A lysine on an exposed loop, with acidic residues nearby, marked the site on an MGMT family protein where an antibody Fv was modelled.

Target sequence: MPLLVYQIKEGKIRRAKIEDYIEIVSAILQLIPEGRVSSYGSIAKALNVNPKLIGKIMKLNKHPIVYPCHRIIKSDGKIGGYSGPGGQKFKKMLLEFEGVKILKNDRVDLESFIDINDLCR

Starting Fv: VH: QVQLQQSGPEDVKPGASVKISCKASGYSITETSYLINWVKQSPGKGLEWLAHISSSGRSVYNPSLKSRATLTVDKSSSTVYLELRSLTSEDSSVYYCARRTSRGRIWAMAYWGQGTTVTVSS VL: DIVMTQTPSSLPVSLGDQASISCRSSQSVLSSDGNNFLEWYLQKPGQSPKLLIYKASNRASGVPDRFSGSGSGTDFTLKISRVEAEDLGIYYCFQTWYEPRTFGAGTKLELK

Backbone model:
């Protein structure tokens, strides 16, 4: 079921476009607390979209400090890439600074993981 | 107080399966995260970490289980299950569940169940 | 797998003695952000294990201050400044930096 957008000024409903998904994903990123992480798959499940779309949206994040995309990891628990300066090494440093436990094999410990659906309850 | 109540003793034959429950009480189901760990203690031996599962159902297993174990969570009853399959006499042990505290960067098993004895005999 | 070696395997004491238990890991458990991922647990006879120390040196809630943990990297020590009867049992160290997580074989603290 696709995401629908209510256009207040027009009083109409339309299908979401990429810009609408960017807005919603950006808001979801702000719900992930410091010291917690979520996954591309968890966001995709919450929005009922393909995880590849979430990956595209993360690459378009122009404000990674405000919309903390470093808190999104791979479904297998590995930290994954970071498009910002410093790459994965910097992402790891940010997460550790925020209180995320990262194991020797660069897997985020499961206690730090939050499913997006649990945030929206 | 967090309390963990495990299911009762199991006497089974080799090759069978067993499903042990660990029911949590004394904390809100809306807490941001928690992990339930499973720890094995064979007679006269020490402790072995087996696996853990998060409240979201994500799990990690010790390779020593050789894919014979499955962890599941039932959020509605705050219960975690450990299923062990293809049992042998080496699986005769006490099985503990233990919860890590979710606060203060402690990341340690602060709350333990009373243990469930599994006996595998011919 | 990371091997955690505890010494001694048995430690006979009299009440009021100071006791010292060693735990050595086969590789460092000190993380890049400065945490030693080593814990100490006590299992009293007939009881479940109880958390004593986390991150090598921090006492868990309700643990008396006669217990202290120290060390870093590969070598860790648990000290009990004045042993009481309630301290008797088996002490385990536990590392959580490497997967799978591994316990030491245990040190039995018992009366002479």
């Amino acid at each position: 079921m696709p995401l629908l957008v209510y256009q207040i000024k027009e009083g109409k409903i339309r299908r979401a476009k990429i810009e609408d998904y960017i807005e919603i994903v950006s808001a979801i990123l702000q719900l992930i607390p410091e010291g917690r992480v979520s996954s591309y798959g968890s966001i995709a499940k919450a929005l009922n979209v393909n995880p590849k779309l979430i990956g595209k949206i993360m690459k378009l994040n122009k404000h990674p400090i405000v919309y903390p995309c470093h808190r999104i990891i791979k479904s297998d628990g590995k930290i994954g890439g970071y498009s910002g300066p410093g790459g994965q090494k910097f992402k790891k440093m940010l997460l550790e600074f925020e209180g995320v436990k990262i194991l020797k094999n660069d897997r985020v410990d499961l206690e730090s993981f939050i499913d997006i659906n649990d945030l929206c309850r | 107080q967090v309390q963990l109540q495990q299911s009762g003793p199991e006497d089974v034959k080799p090759g069978a399966s067993v499903k042990i429950s660990c029911k949590a009480s004394g904390y809100s189901i809306t807490e941001t995260s928690y992990l339930i760990n499973w720890v094995k203690q064979s007679p006269g031996k020490g402790l072995e970490w087996l696996a853990h599962i998060s409240s979201s159902g994500r799990s990690v297993y010790n390779p020593s289980l050789k894919s014979r174990a499955t962890l599941t969570v039932d959020k509605s009853s705050s219960t975690v299950y450990l299923e062990l399959r293809s049992l042998t006499s080496e699986d005769s042990s006490v099985y503990y569940c233990a919860r890590r505290t979710s606060r203060g960067r402690i990341w340690a098993m602060a709350y333990w169940g009373q243990g469930t004895t599994v006996t595998v005999s011919s | 797998d990371i091997v955690m070696t505890q010494t001694p395997s048995s430690l006979p004491v009299s009440l009021g003695d100071q006791a010292s238990i060693s735990c050595r890991s086969s590789q460092s458990v000190l993380s890049s952000d400065g945490n030693n991922f080593l814990e100490w647990y006590l299992q009293k006879p007939g009881q479940s294990p109880k958390l004593l120390i986390y991150k090598a040196s921090n006492r868990a809630s309700g643990v008396p201050d006669r217990f202290s943990g120290s060390g870093s990297g590969t070598d860790f020590t648990l000290k009990i400044s004045r042993v009481e009867a309630e301290d008797l049992g088996i002490y385990y160290c536990f590392q959580t930096w490497y997967e799978p997580r591994t316990f030491g074989a245990g040190t039995k603290l018992e009366l002479k």

This lysine, target Lys101, lay against both antibody chains. Residues are numbered sequentially along each chain, and binder residues are labelled heavy or light. All structures and changes in binding were computed, and none was measured.

## Trial 1: heavy R105F, light S32L

Heavy Arg105 hydrogen-bonded to the target Phe97 backbone and contacted Gly99, while light Ser32 grazed target Lys92 and Glu96. Predicted affinity fell sharply. No reliable pose emerged, so the cost of making these polar positions hydrophobic could not be traced to particular contacts.

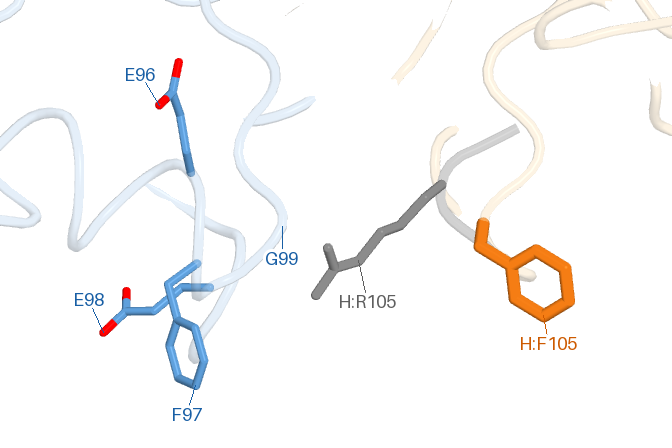
Heavy R105F overlaid on the earlier pose near target Phe97 and Gly99, with the old side chain gray, the new one orange and target residues blue. Here and below, any dashes link polar atoms that lie close in one sampled model; the text follows the consensus of the predictions, so the two can differ.

## Trial 2: heavy W107H, light D33N

Heavy Trp107 rested against target Lys101, and light Asp33 against the like-charged target Glu96. The variant was predicted to bind far worse. It could not be placed with confidence, leaving the loss unexplained.

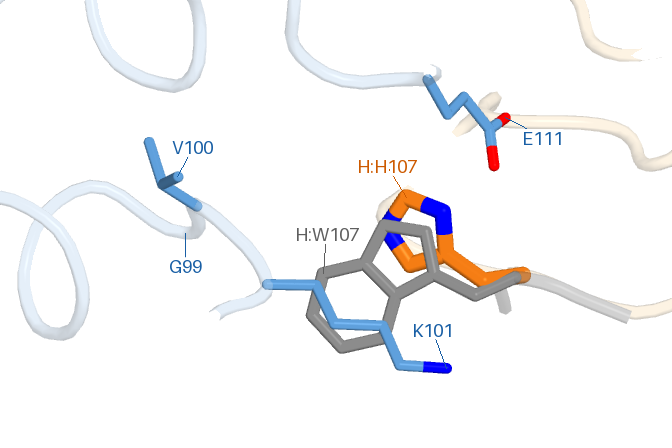
Heavy W107H overlaid on the earlier pose near target Lys101 and Glu111.

## Trial 3: heavy T32N/S33N/T101I/R105L

Heavy Ser33 and Arg105 hydrogen-bonded to the target backbone at Glu111 and Phe97, respectively. Heavy Thr101 brushed target Glu111, and heavy Thr32 had no stable partner. The substitutions were predicted to impair binding severely. Lost backbone bonds may have contributed, but there was no dependable pose to examine.

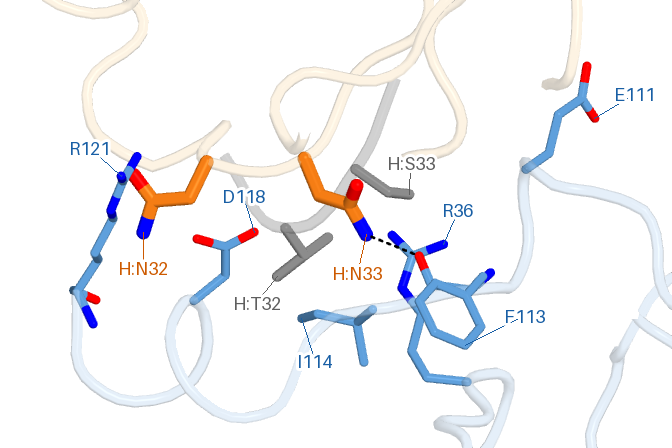
Heavy T32N/S33N with target Arg36, Glu111 and Ile114.

## Trial 4: heavy S33R, light F37W

Heavy Ser33 hydrogen-bonded to the target Glu111 backbone, and light Phe37 lay against target Lys101. Predicted affinity rose, and this variant became the working design. Heavy Arg33 met target Arg36 despite their like charges, while light Trp37 retained the lysine contact. Arginines can stack, and a larger ring can cover more of a lysine, so either substitution may have helped.

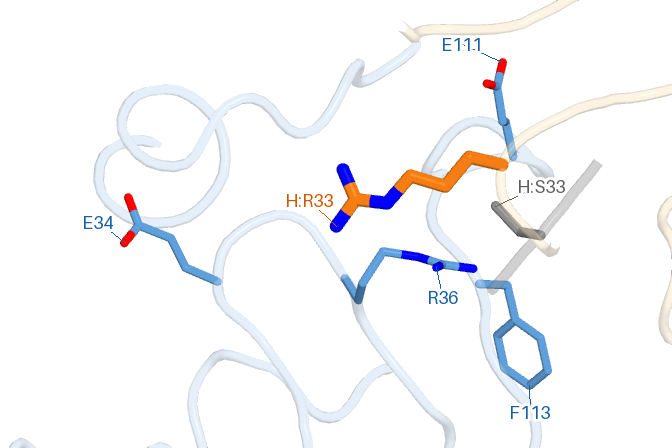
Heavy S33R with target Arg36 and Glu111.

## Trial 5: heavy V60I/S102Q

Heavy Val60 grazed target Arg107 and Leu110, and heavy Ser102 hydrogen-bonded to target Glu111 through both backbone and side chain. The pair was predicted to diminish binding. Heavy Ile60 settled against target Leu110, but heavy Gln102 scarcely reached target Glu111. The lost hydrogen bonds may have outweighed the added packing.

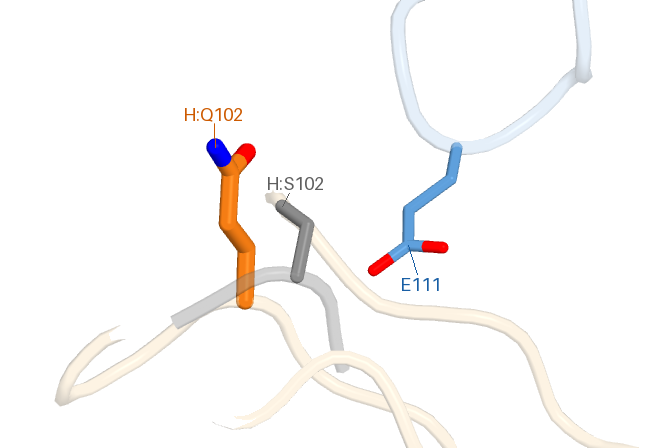
Heavy S102Q beside target Glu111.

## Trial 6: heavy R100Y, light D33R/T96W/W97I

Heavy Arg100 formed salt bridges with target Asp109 and Glu111. Light Asp33 touched target Glu96, light Thr96 hydrogen-bonded to target Lys101, and light Trp97 ran along target Ile102 to Lys104. Predicted affinity decreased steeply. No trustworthy pose was found, plausibly because several central contacts were disturbed at once.

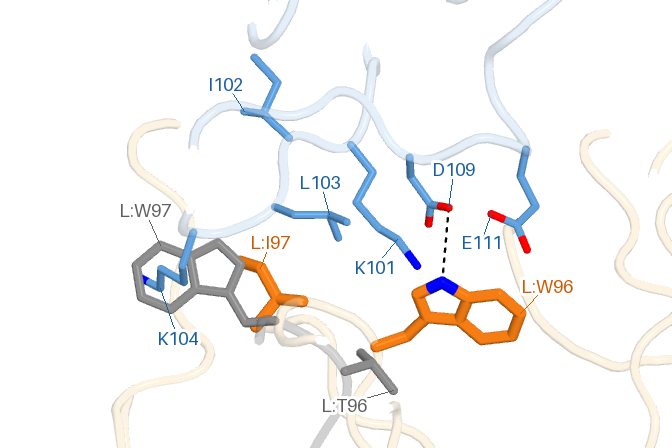
Light T96W/W97I with target Lys101 to Lys104.

## Trial 7: light S32A/E99A

Light Ser32 hydrogen-bonded to target Glu96. Light Glu99 contacted target Leu103, hydrogen-bonded to Asn105 and paired with Arg107. The alanine variant was predicted to bind much worse. Its placement was uncertain, although alanine could have supplied none of those polar side-chain interactions.

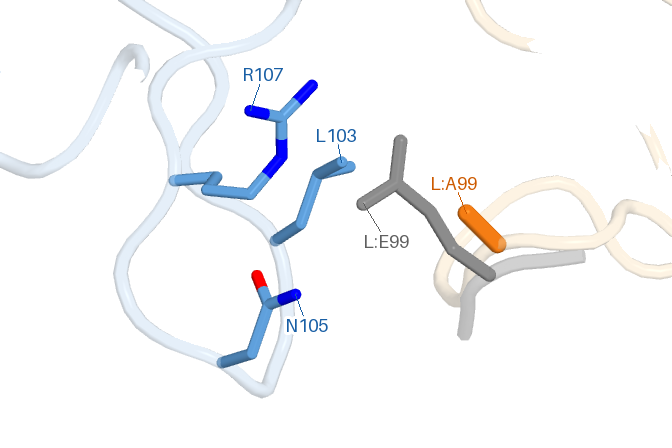
Light E99A overlaid on the earlier pose near target Leu103, Asn105 and Arg107.

## Trial 8: heavy R33D/S102H

Heavy Arg33 lay against target Arg36, and heavy Ser102 hydrogen-bonded to target Glu111. Predicted affinity fell greatly. Heavy Asp33 nevertheless formed a salt bridge with target Arg36, and heavy His102 contacted both target residues. Heavy Arg100 lost its bridge to target Asp109, but the contacts did not explain so large a decline.

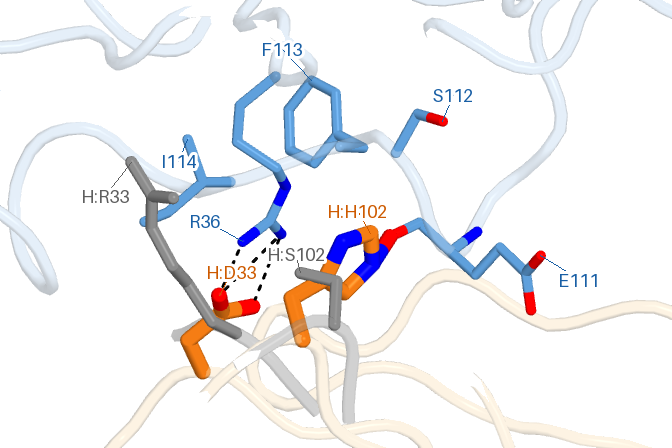
Heavy R33D/S102H near target Arg36 and Glu111, with the old binder overlaid on the new pose.

## Trial 9: light W97Y/Y98D

Light Trp97 covered target Leu103 and Lys104 and hydrogen-bonded to the Ile102 and Lys104 backbones. Light Tyr98 also touched target Lys104. The pair was predicted to boost binding and entered the working design. Light Tyr97 preserved the packing and the backbone bond to target Lys104, which gained a salt bridge from light Asp98 and a hydrogen bond from light Gln27. Better polar partners for this lysine were a plausible cause, although neither substitution was tested alone.

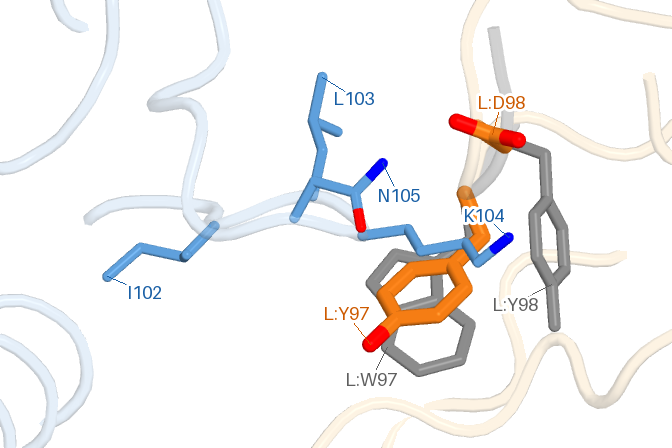
Light W97Y/Y98D with target Leu103 and Lys104.

## Trial 10: heavy W107H/A110D, light D33N/E99Q

Heavy Trp107 contacted target Lys101, whereas heavy Ala110 had no stable partner. Light Asp33 and Glu99 touched target Glu96 and Leu103, respectively. Predicted affinity increased, and all four substitutions were carried forward.

Heavy His107 hydrogen-bonded to target Glu111, and light Asn33 stayed against target Glu96 without the charge repulsion. Light Gln99 retained its packing, heavy Asp110 made no lasting contact, and heavy Thr32 newly engaged target Arg36, Ile114 and Asp118. Since heavy W107H and light D33N had fared poorly together in trial 2, their effect apparently depended on the accompanying or intervening substitutions.

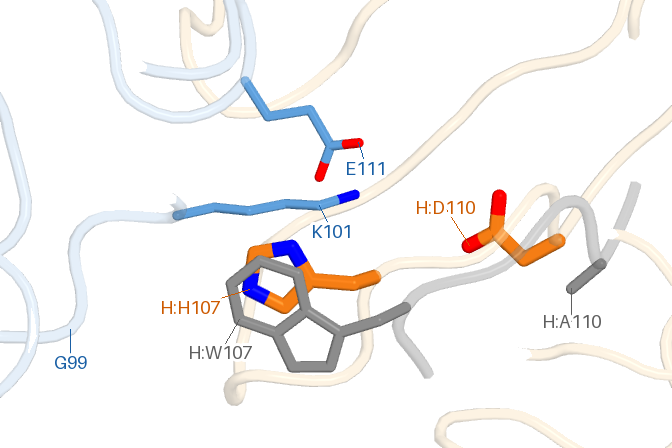
Heavy W107H/A110D with target Lys101 and Glu111.

## Trial 11: heavy R103K/R105G, light D98Y/R101P

Heavy Arg103 had no stable contact, and heavy Arg105 skimmed target Phe97 to Gly99. Light Asp98 touched target Lys104, while light Arg101 formed salt bridges with target Asp109 and Glu111. The variant was predicted to bind worse. Light Tyr98 still met the lysine, but the other new residues had no steady partners. Losing the salt bridges was a likely contributor.

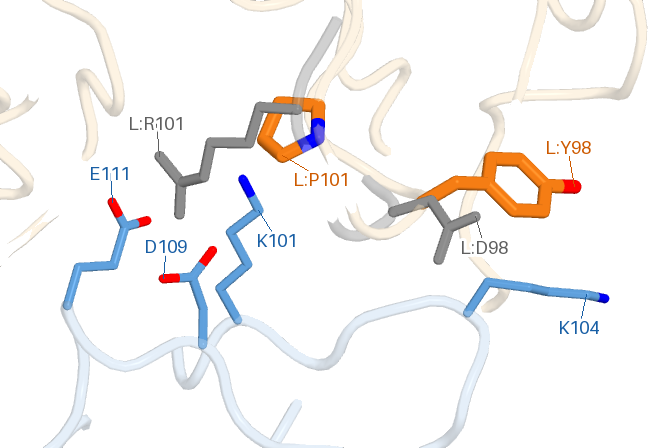
Light D98Y/R101P with target Lys104, Asp109 and Glu111.

## Trial 12: heavy T32D/S54G/T101D, light R101P

Heavy Thr32 hydrogen-bonded to target Arg36 and touched Ile114 and Asp118. Heavy Ser54 met target Leu110, heavy Thr101 lacked a stable contact, and light Arg101 bridged target Asp109 and Glu111. These substitutions were predicted to diminish binding greatly. The pose shifted, and heavy Asp32 paired with target Arg36. That salt bridge apparently could not offset the loss of the light Arg101 bridges and some packing around target Leu110.

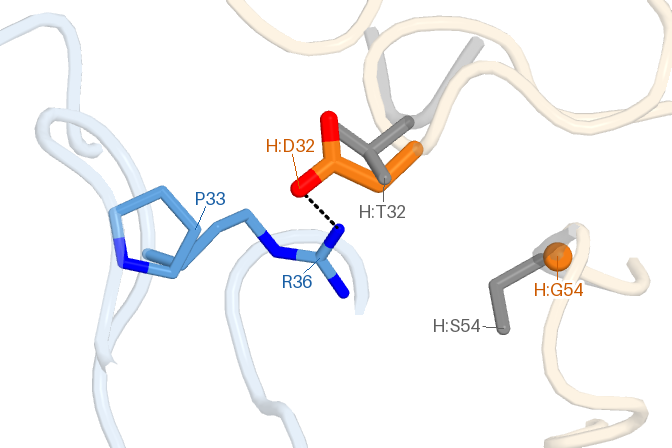
Heavy T32D/S54G near target Pro33 and Arg36, with the old binder overlaid on the new pose.

## Trial 13: heavy T32D, light R101P

This trial repeated part of the previous one, replacing the threonine at target Arg36 and the arginine at target Asp109 and Glu111. Predicted affinity decreased. Heavy Asp32 kept the backbone bond to target Arg36, but light Pro101 lost the salt bridges, again a probable cost. The decline was smaller than in trial 12, suggesting that heavy S54G, T101D or both had done additional harm there.

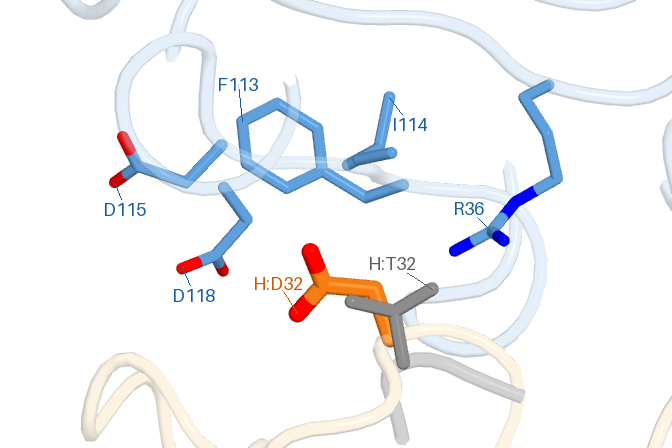
Heavy T32D with target Arg36, Ile114 and Asp118.

## Trial 14: heavy S54G/R105S, light S32T/T96S

Heavy Ser54 touched target Leu110, and heavy Arg105 grazed target Phe97 to Gly99. Light Ser32 and Thr96 hydrogen-bonded to target Glu96 and Lys101, respectively. The variant was predicted to bind far worse. Contacts thinned at every substituted position, with light Thr32 losing the hydrogen bond and light Ser96 keeping only its backbone bond. Heavy Thr32 also lost its bonds to target Arg36, so several losses may have accumulated.

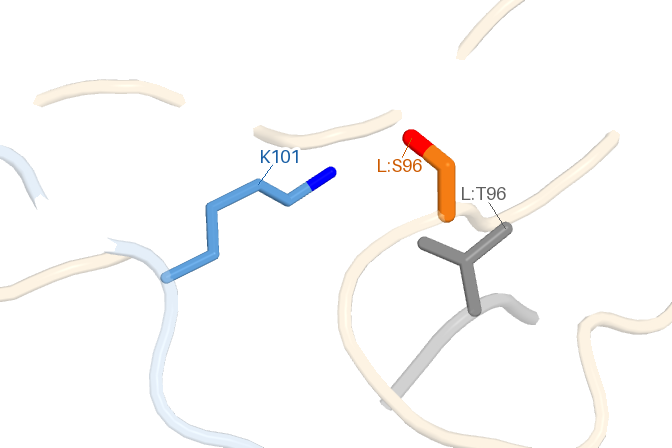
Light T96S beside target Lys101.

## Trial 15: heavy S56L, light Y97F

Heavy Ser56 hydrogen-bonded to target Asp115, while light Tyr97 covered target Leu103 and Lys104 and bonded to the latter's backbone. Predicted affinity fell steeply. The binder shifted, bringing heavy Leu56 against target Phe113 and leaving light Phe97 only grazing target Leu103. Both substitutions removed a hydroxyl, and either may have unsettled the pose.

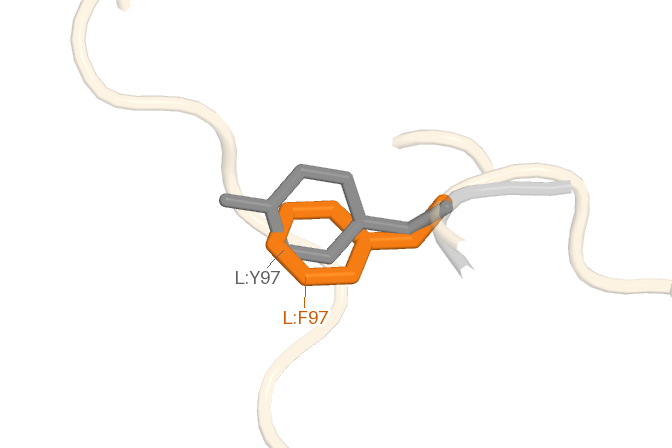
Light Y97F, with the old binder overlaid on the new pose and no target residue near enough to draw.

## Final design

The best design was that of trial 10, carrying heavy S33R/W107H/A110D and light D33N/F37W/W97Y/Y98D/E99Q. It was predicted to bind far better than the starting Fv, and its interface was modelled with confidence.

Final Fv: VH: QVQLQQSGPEDVKPGASVKISCKASGYSITETRYLINWVKQSPGKGLEWLAHISSSGRSVYNPSLKSRATLTVDKSSSTVYLELRSLTSEDSSVYYCARRTSRGRIHAMDYWGQGTTVTVSS VL: DIVMTQTPSSLPVSLGDQASISCRSSQSVLSSNGNNWLEWYLQKPGQSPKLLIYKASNRASGVPDRFSGSGSGTDFTLKISRVEAEDLGIYYCFQTYDQPRTFGAGTKLELK

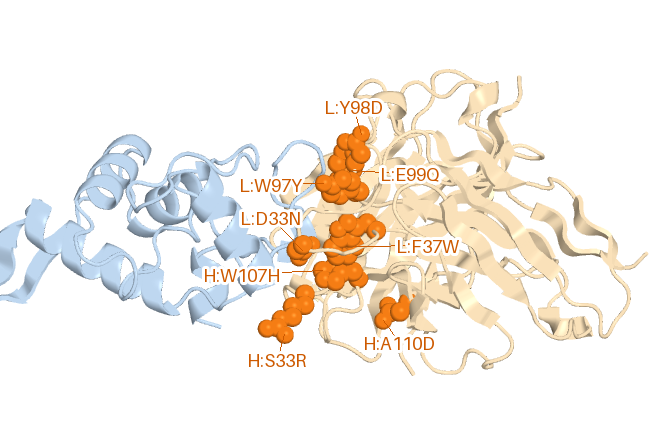
The final complex, with the target pale blue, the binder pale orange and side chains that differ from the start as orange spheres.

## What the predictions favored

At the center of the site, the predictions favored arginines at heavy 100 and light 101 against the acidic patch of target Asp109 and Glu111, supported by a hydrogen bond from heavy His107. Target Lys101 was suited by an aromatic ring at light 37 and threonine at light 96. Target Leu103 and Lys104 were best served by tyrosine at light 97 with aspartate beside it.

Toward the edges, the favored design used small, neutral polar residues: light Ser32 and Asn33 at target Glu96, heavy Thr32 at target Arg36, and heavy Ser56 at target Asp115. Heavy Leu35, His52, Ser54 and Arg58 surrounded target Leu110.

The predictions disfavored combinations that replaced polar contacts with hydrophobic ones, trimmed contacting residues to glycine or alanine, or put proline at light 101. Variants offering aspartate to target Arg36 also fared poorly, even when a salt bridge formed. Because every trial changed several residues, these preferences remained inferences about combinations.